The target was a cytosolic protein from Psychroflexus, possibly a single domain of it.

Target sequence: MGLIDKIFGKKETEESQNPSLWKKLTSTDQINVIKDLSKDKKIIIFKHSTRCGISGMVWRQFQSKVKDREDVLYFYVDILAHRDVSDALMHEFQVIHQSPQLIILDNELVVSHASHSAINAIDF

Starting nanobody, numbered sequentially along the chain: QVQLVESGGGLVQAGGSLRLSCAASGRTSSIHAMGWFRQAPGKEREIVGAIILLVDLAYYADSVRGRVTISRDYAQNTVYLQMNSLKPEDTAVYYCAAKLYTGGRLGFRPEEFDYWGQGTQVTVSS

A model of the two together, with the target as the first chain:
């Protein structure tokens, strides 16, 4: 079964704009779900500070790499709003927190990670 | 401890549209995924689509891909199935189902769902 990440023809609450490929991580309960999903898909996690200009610049540059691919899922964390999620990601995946930070999961394992400007050099 | 109530079924002509609703009540915070299944006479119950609530991701069966959309109303604990371009072969009883957290791999076979609605008939005339 393929993943459909767009809601085609949406009206009041669901469309009229381009759908976002990014899903928010706002609860630590979601971490086990994304680990399960990584058994079938490559998982991209972007840890982002929405109040930091450098983090915002890296985020905007990264969007050029974001494509609607059946084999990839995209998640982001607002680390200021959800420090608990950011901390849980560090604990679960053994990647020291940095911001901005990209973490790539495949089959429950971190297969790549990068921070700051290095994020935009990552292929996935 | 979870009750599911479907609505929106009925008779529609081929090429038409229907929107099914599934209202969940009870201990809904424990629900991991909600799905739509259908069963035509003489056939096995088959998945139409499902949504993983914690990450808001939807999956669809190949037989309906491009013709159905699952959406949700977070405030009312309701999941919708919008069906477009309906065909006579879409005629079936449609069931809403809910899956609780069990850990492990995500599967969408009927036996993996813990709660079921009563079903609603959809009939597509040619």
């Amino acid at each position: 079964m393929g993943l459909i990440d767009k809601i085609f023809g949406k009206k009041e609450t669901e469309e009229s704009q381009n759908p976002s490929l990014w899903k928010k991580l706002t609860s630590t309960d979601q971490i086990n779900v994304i680990k399960d999903l990584s058994k079938d898909k490559k998982i991209i996690i972007f840890k982002h500070s929405t109040r930091c200009g450098i983090s915002g610049m890296v985020w905007r540059q990264f969007q050029s790499k974001v494509k609607d691919r059946e084999d990839v899922l995209y998640f982001y964390v607002d680390i200021l709003a959800h420090r608990d999620v950011s901390d849980a990601l560090m604990h679960e995946f053994q990647v020291i927190h940095q911001s901005p930070q990209l973490i790539i999961l495949d089959n429950e394992l971190v297969v790549s990670h990068a921070s700051h400007s290095a994020i935009n050099a990552i292929d996935f | 401890q979870v009750q599911l109530v479907e609505s929106g079924g009925g008779l529609v002509q081929a090429g038409g549209s229907l929107r099914l609703s599934c209202a969940a009540s009870g201990r809904t915070s424990s629900i991991h995924a909600m799905g739509w299944f259908r069963q035509a006479p003489g056939k096995e119950r088959e998945i139409v689509g499902a949504i993983i609530l914690l990450v808001d991701l939807a999956y669809y069966a190949d037989s309906v891909r491009g013709r159905v959309t699952i959406s949700r109303d977070y405030a009312q604990n309701t999941v919708y199935l919008q069906m477009n371009s309906l065909k006579p072969e879409d005629t079936a009883v449609y069931y809403c189902a809910a899956k609780l957290y069990t850990g492990g791999r995500l599967g969408f076979r009927p036996e993996e769902f813990d709660y079921w609605g009563q079903g609603t008939q959809v009939t597509v005339s040619s």

Each effect reported here rests on how a computer model judged a predicted interface, so neither structures nor outcomes were measured.

Changing the binder's leucine 57 to methionine lowered predicted affinity. In the starting design, which served as the baseline, this CDR2 leucine lay against the target's Leu37, on a helix, and Leu73, on a strand. The mutant could not be placed on the target reliably. Methionine is also hydrophobic, but its longer, unbranched chain may have fitted this patch less well.

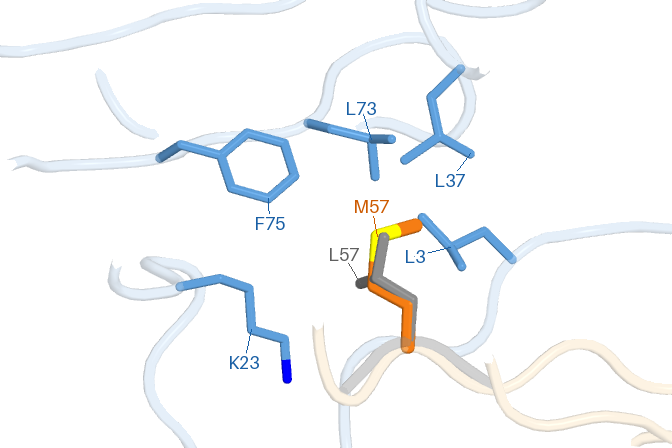
Leucine 57 to methionine, overlaid on the earlier pose near Lys23, Leu37, Leu73 and Phe75, with the old side chain gray, the new one orange and target residues blue. These views use one predicted model apiece and draw its polar contacts as dashes; the discussion ignores those that don't recur across predictions.

Leucine 54 to serine, together with arginine 105 to lysine, also gave lower predicted affinity. Leu54 in CDR2 had rested on the target's Asp29 and Val33 and made a backbone hydrogen bond to Gln30, while Arg105 in CDR3 had formed a salt bridge with the target's Asp40. No dependable binding mode emerged. Serine gives up nonpolar surface whereas lysine keeps the charge, but this pair could not separate their effects.

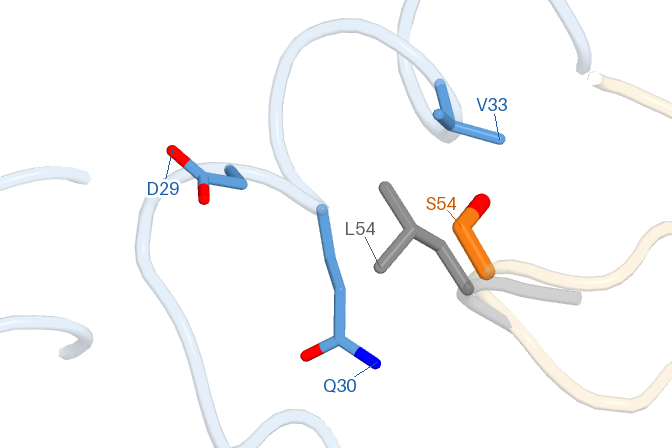
Leucine 54 to serine, with the target's Asp29, Gln30 and Val33.

With alanine 58 changed to isoleucine in CDR2, predicted affinity was essentially unchanged. The alanine had only grazed the target's Ile4. The binder shifted, and the larger isoleucine found no consistent partner, suggesting that added hydrophobic bulk had little to act on here. The baseline kept alanine.

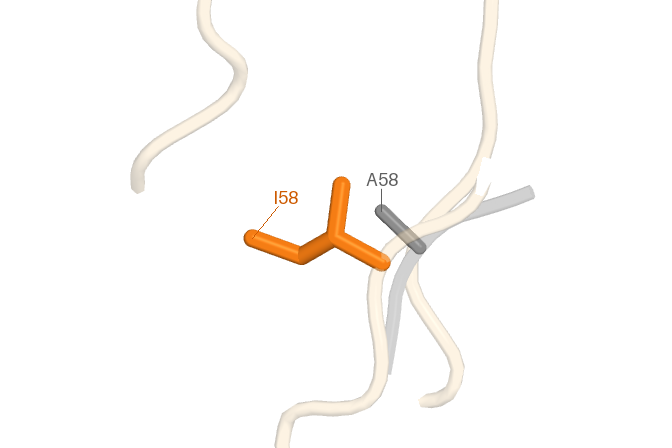
Alanine 58 to isoleucine, with no target residue near enough to draw.

The mutant combining valine 55 to tyrosine with leucine 106 to histidine had lower predicted affinity. Val55 in CDR2 had nestled among the target's Gln30, Val33 and Phe75, and Leu106 in CDR3 had leaned on the target's Leu37. The model found no convincing pose for the mutant. Both substitutions put a more polar ring in place of an aliphatic side chain, and either could have disturbed the packing.

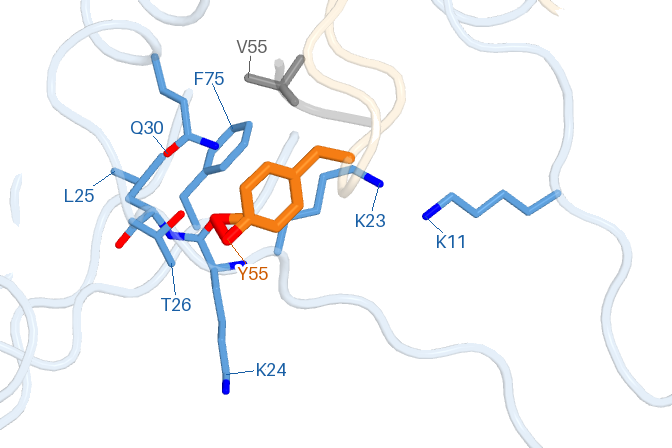
Valine 55 to tyrosine, with target residues including Lys23, Leu25, Gln30 and Phe75.

Aspartate 56 to glutamine left predicted affinity about where it was. This CDR2 residue made a backbone hydrogen bond to Lys23, in a target loop, and glutamine preserved the bond despite a shift in pose. A contact through the main chain would explain why the negative charge was dispensable. The substitution was not retained.

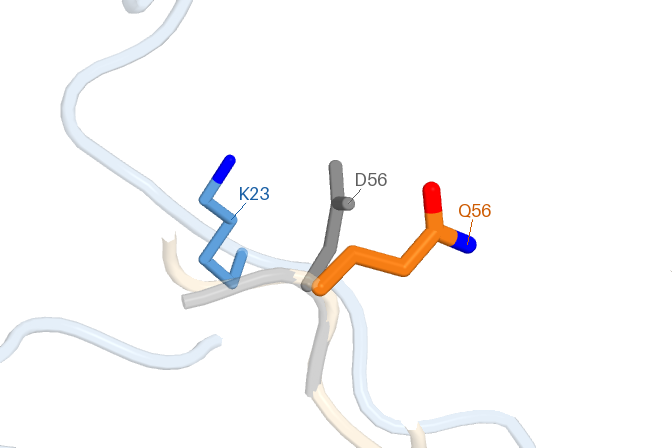
Aspartate 56 to glutamine, beside the target's Lys23.

Predicted affinity also held level for leucine 106 to valine. The shorter side chain no longer kept in steady contact with the target's Leu37, but the binder moved and its Tyr101 gained a hydrogen bond to the target's Asp36. The loss and the gain may have offset each other, and the baseline stayed as it was.

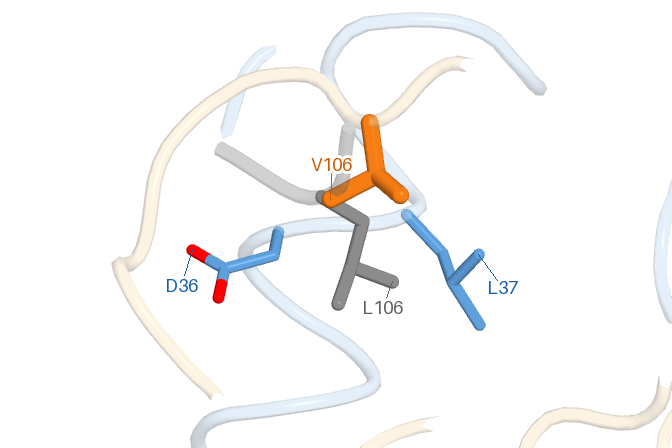
Leucine 106 to valine, with the target's Asp36 and Leu37.

Pairing histidine 32 to isoleucine with valine 55 to asparagine lowered predicted affinity. His32 in CDR1 and Val55 had both pressed on the target's Val33, and the mutant's placement became uncertain. Asparagine would bring a polar amide up to a largely nonpolar surface that includes the target's Phe75. That is a plausible cost, though the loss of the histidine could have mattered as much.

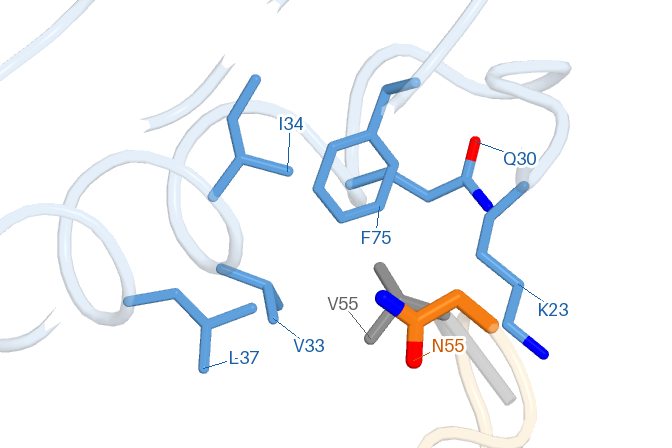
Valine 55 to asparagine, overlaid on the earlier pose near the target's Gln30, Val33, Leu37 and Phe75.

Predicted affinity was lower for isoleucine 52 to methionine in CDR2. The isoleucine had made only glancing contact with the target's Val33 and Leu37, yet the mutant had no reliable pose. Such light contacts did not explain the result. The branched side chain may have helped hold the binder's loops in shape.

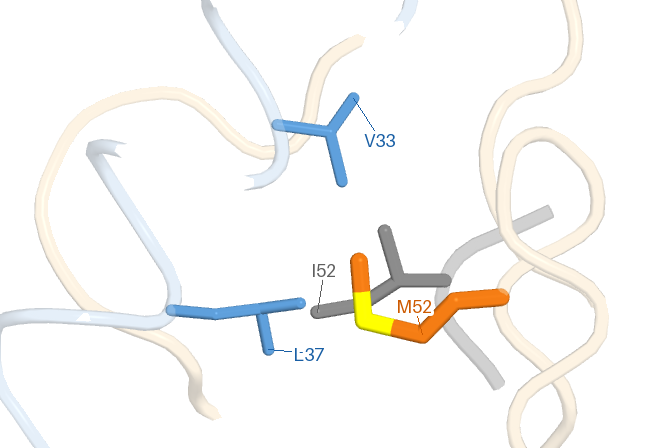
Isoleucine 52 to methionine, with the target's Val33 and Leu37.

Aspartate 56 to glutamate, combined with leucine 106 to isoleucine, gave higher predicted affinity. Both positions kept their partners: Glu56 made the backbone hydrogen bond to the target's Lys23, and Ile106 sat against its Leu37. The pose shifted, however, and CDR3 engaged the target helix more fully. The binder's Tyr101 and the backbone of Gly104 gained hydrogen bonds to the target's Asp36, and Arg105 settled against Asp40. This resettling probably underlay the gain, which could not be assigned to either substitution alone. Both entered the baseline.

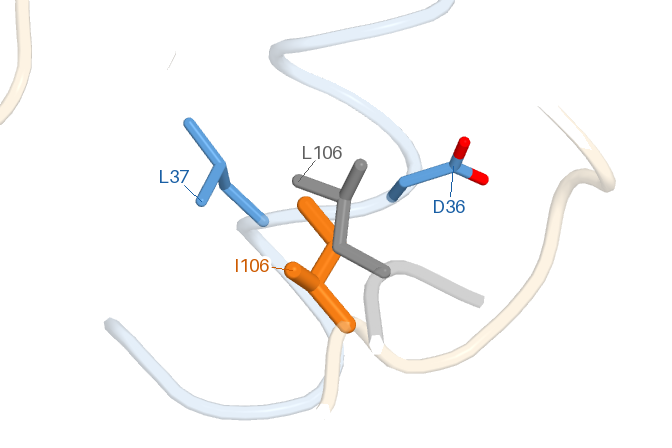
Leucine 106 to isoleucine, with the target's Asp36 and Leu37.

Glycine 103 to arginine in CDR3 made predicted affinity much higher. Glycine had scarcely reached the target's Asp36. Arginine lay along the target's Asn32 and Asp36 and formed salt bridges with both Asp36 and the loop residue Glu108. Its long chain and broad, positively charged tip suited this pair of acids, apparently outweighing the like charge of the target's nearby Lys35. The mutant became the baseline.

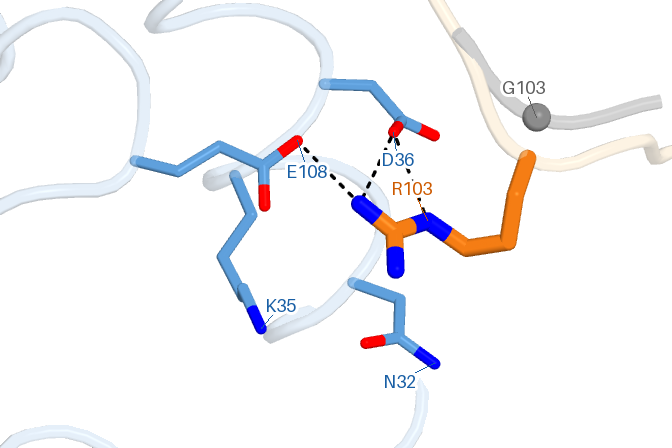
Glycine 103 to arginine, with the target's Asn32, Lys35, Asp36 and Glu108.

Arginine 105 to asparagine made little difference to predicted affinity. In the baseline, Arg105 lay against the target's Lys39 and Asp40, with a hydrogen bond to the Lys39 backbone and a salt bridge to Asp40. Asparagine made no lasting contact. The binder shifted, its Leu54 and Ile106 lost their packing on the target's Val33 and Leu37, and Arg103 came against the target's Lys35 and near the like charge of Lys39. The contacts did not explain why these losses cost so little. Arg105 was kept, although it appeared replaceable.

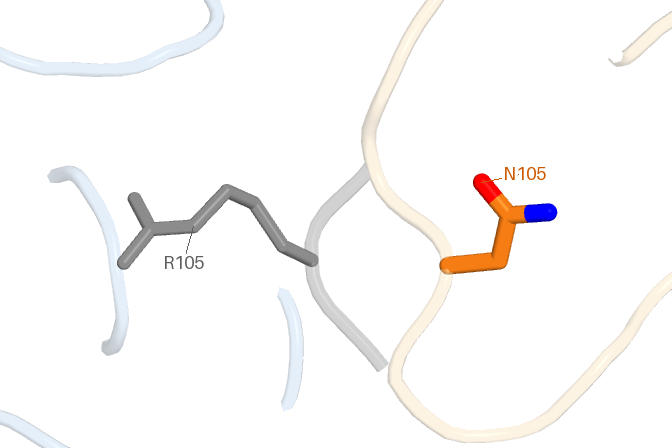
Arginine 105 to asparagine, with the old binder overlaid on the new pose and no target residue near enough to draw.

For glycine 104 to tyrosine together with arginine 105 to tyrosine, predicted affinity was far lower. The baseline used the Gly104 backbone to bond to the target's Asp36, and Arg105 to pair with its Asp40. With two large rings there, no credible complex was modelled. Since position 105 had tolerated asparagine, crowding at 104 was a reasonable suspect, though neither tyrosine was tested alone.

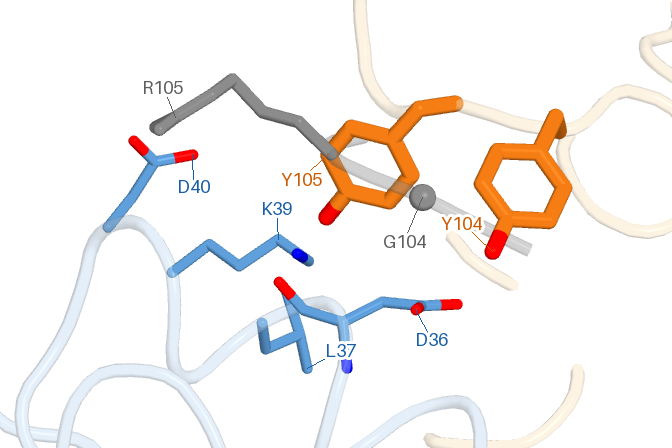
Glycine 104 to tyrosine and arginine 105 to tyrosine, overlaid on the earlier pose near the target's Asp36, Leu37, Lys39 and Asp40.

On its own, leucine 54 to serine sharply lowered predicted affinity. The binder no longer had a well-defined position on the target. Serine could in principle still make the backbone hydrogen bond to the target's Gln30, so the likelier loss was leucine's packing on Asp29 and Val33. This substitution might also have been enough to account for the earlier result with lysine at 105.

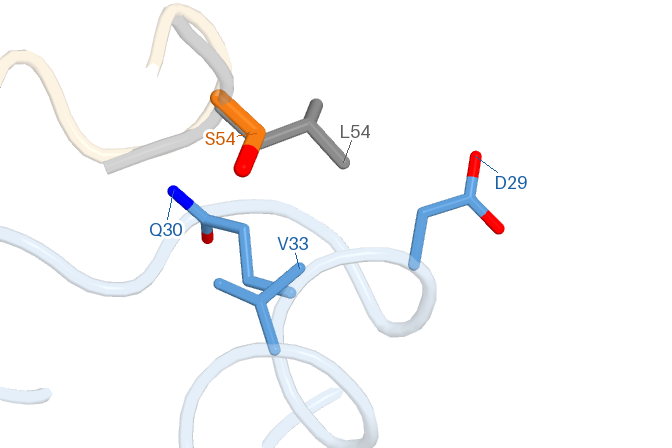
Leucine 54 to serine, overlaid on the earlier pose near the target's Asp29, Gln30 and Val33.

Isoleucine 52 to phenylalanine with valine 55 to glutamate likewise gave much lower predicted affinity. The model could not settle on a pose. Phenylalanine added a rigid ring where Ile52 had just brushed the target's Val33 and Leu37, and glutamate put a charge where Val55 had covered the target's Val33 and Phae75-bearing strand surface. Crowding or charge burial could each have been responsible.

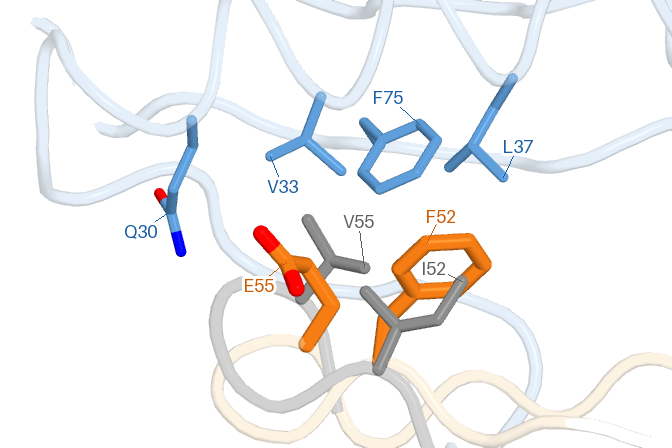
Isoleucine 52 to phenylalanine and valine 55 to glutamate, with the target's Gln30, Val33, Leu37 and Phe75.

Predicted affinity was far lower after changing glycine 104 to arginine. The backbone hydrogen bond to the target's Asp36 gave way to a faint contact. The binder's neighboring Arg103 also lost its packing on the target's Asn32 and Asp36 and its salt bridge to Glu108. Although the surface was acidic, the added arginine seemed to dislodge the one already well placed.

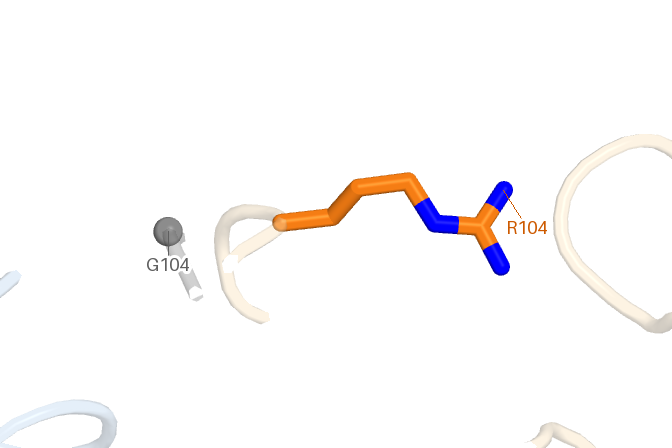
Glycine 104 to arginine, with the old binder overlaid on the new pose and no target residue near enough to draw.

The mutant with glycine 104 to alanine had much lower predicted affinity too. Alanine lost the bond to the target's Asp36 and merely skimmed Lys39. Elsewhere, the binder's His32 came off the target's Val33, Tyr101 lost its hydrogen bond to Asp36, and Arg103 left Asn32. That a single methyl group did this suggested either very little room or a backbone conformation that favors glycine.

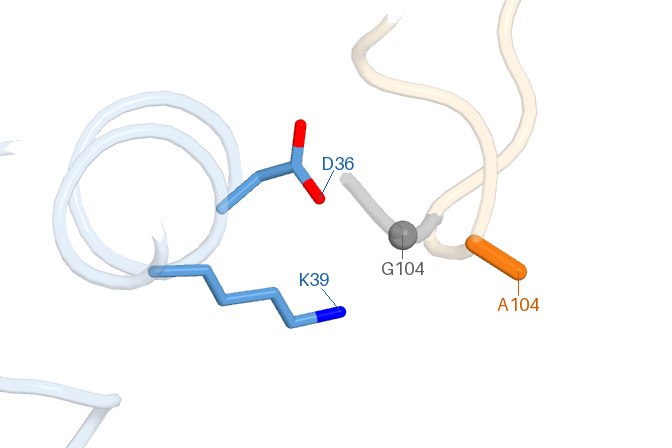
Glycine 104 to alanine, with the target's Asp36 and Lys39.

Glycine 104 to leucine lowered predicted affinity by a wide margin. Here the backbone hydrogen bond to the target's Asp36 survived, but the pose shifted, and the binder's His32, Tyr101 and Arg103 lost the same contacts as with alanine. Keeping that one bond was therefore not enough. Glycine probably mattered because it let the surrounding loop sit properly against the helix.

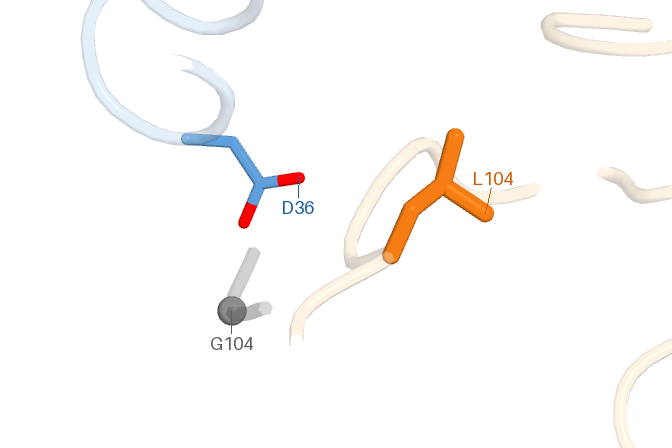
Glycine 104 to leucine, with the old binder overlaid on the new pose and the target's Asp36 drawn.

Changing the binder's alanine 33 to isoleucine in CDR1 gave higher predicted affinity. Neither side chain made a consistent contact with the target, and the binder's Tyr101 lost its hydrogen bond to the target's Asp36, so the contacts did not account for the gain. Isoleucine may have filled space within the nanobody and supported its loops. The substitution was carried forward.

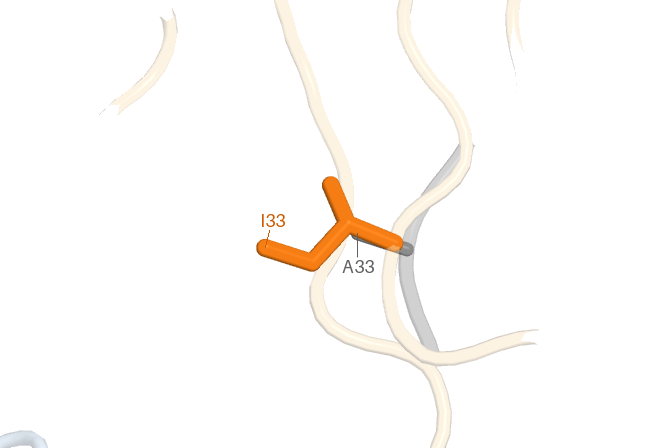
Alanine 33 to isoleucine, with no target residue near enough to draw.

This mutant was the best design overall, with a confidently modelled interface and much higher predicted affinity than the start. It carried alanine 33 to isoleucine, aspartate 56 to glutamate, glycine 103 to arginine and leucine 106 to isoleucine.

Final sequence: QVQLVESGGGLVQAGGSLRLSCAASGRTSSIHIMGWFRQAPGKEREIVGAIILLVELAYYADSVRGRVTISRDYAQNTVYLQMNSLKPEDTAVYYCAAKLYTRGRIGFRPEEFDYWGQGTQVTVSS

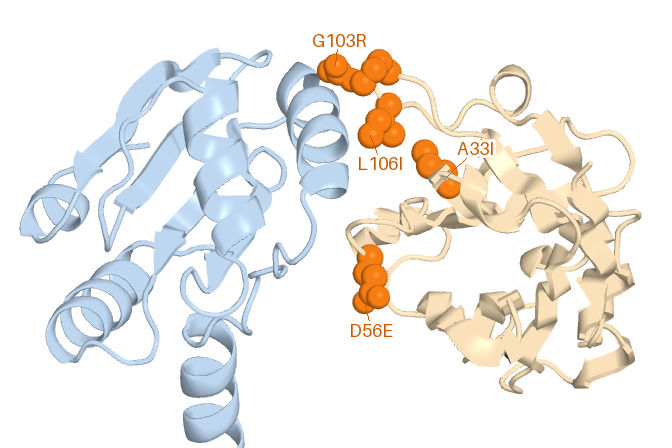
The whole final complex, with the target pale blue, the binder pale orange and the side chains that differ from the start as orange spheres.

The predictions favored a binder that covered the target helix from Asp29 to Asp40 with two kinds of chemistry. On the nonpolar surface formed by the target's Val33, Leu37, Leu73 and Phe75, they favored aliphatic side chains: Leu54, Val55 and Leu57 in CDR2, and isoleucine or leucine at 106 in CDR3. The binder's His32 added packing on Val33, and Ile52 was best left alone. The evidence for His32 and Val55 came only from double mutants. Isoleucine at binder position 33 helped, apparently indirectly.

At the target's acidic Asp36 and Glu108, the predictions favored arginine at binder position 103, the largest single gain, with glycine beside it at 104. Binder positions 56 and 105 were more forgiving, though they ended as a glutamate with a backbone bond to the target's Lys23 and an arginine paired with its Asp40. The changes to avoid were adding a side chain at 104, making 54 small and polar, placing methionine at 52 or 57 and, less certainly, introducing a polar or charged group at 55.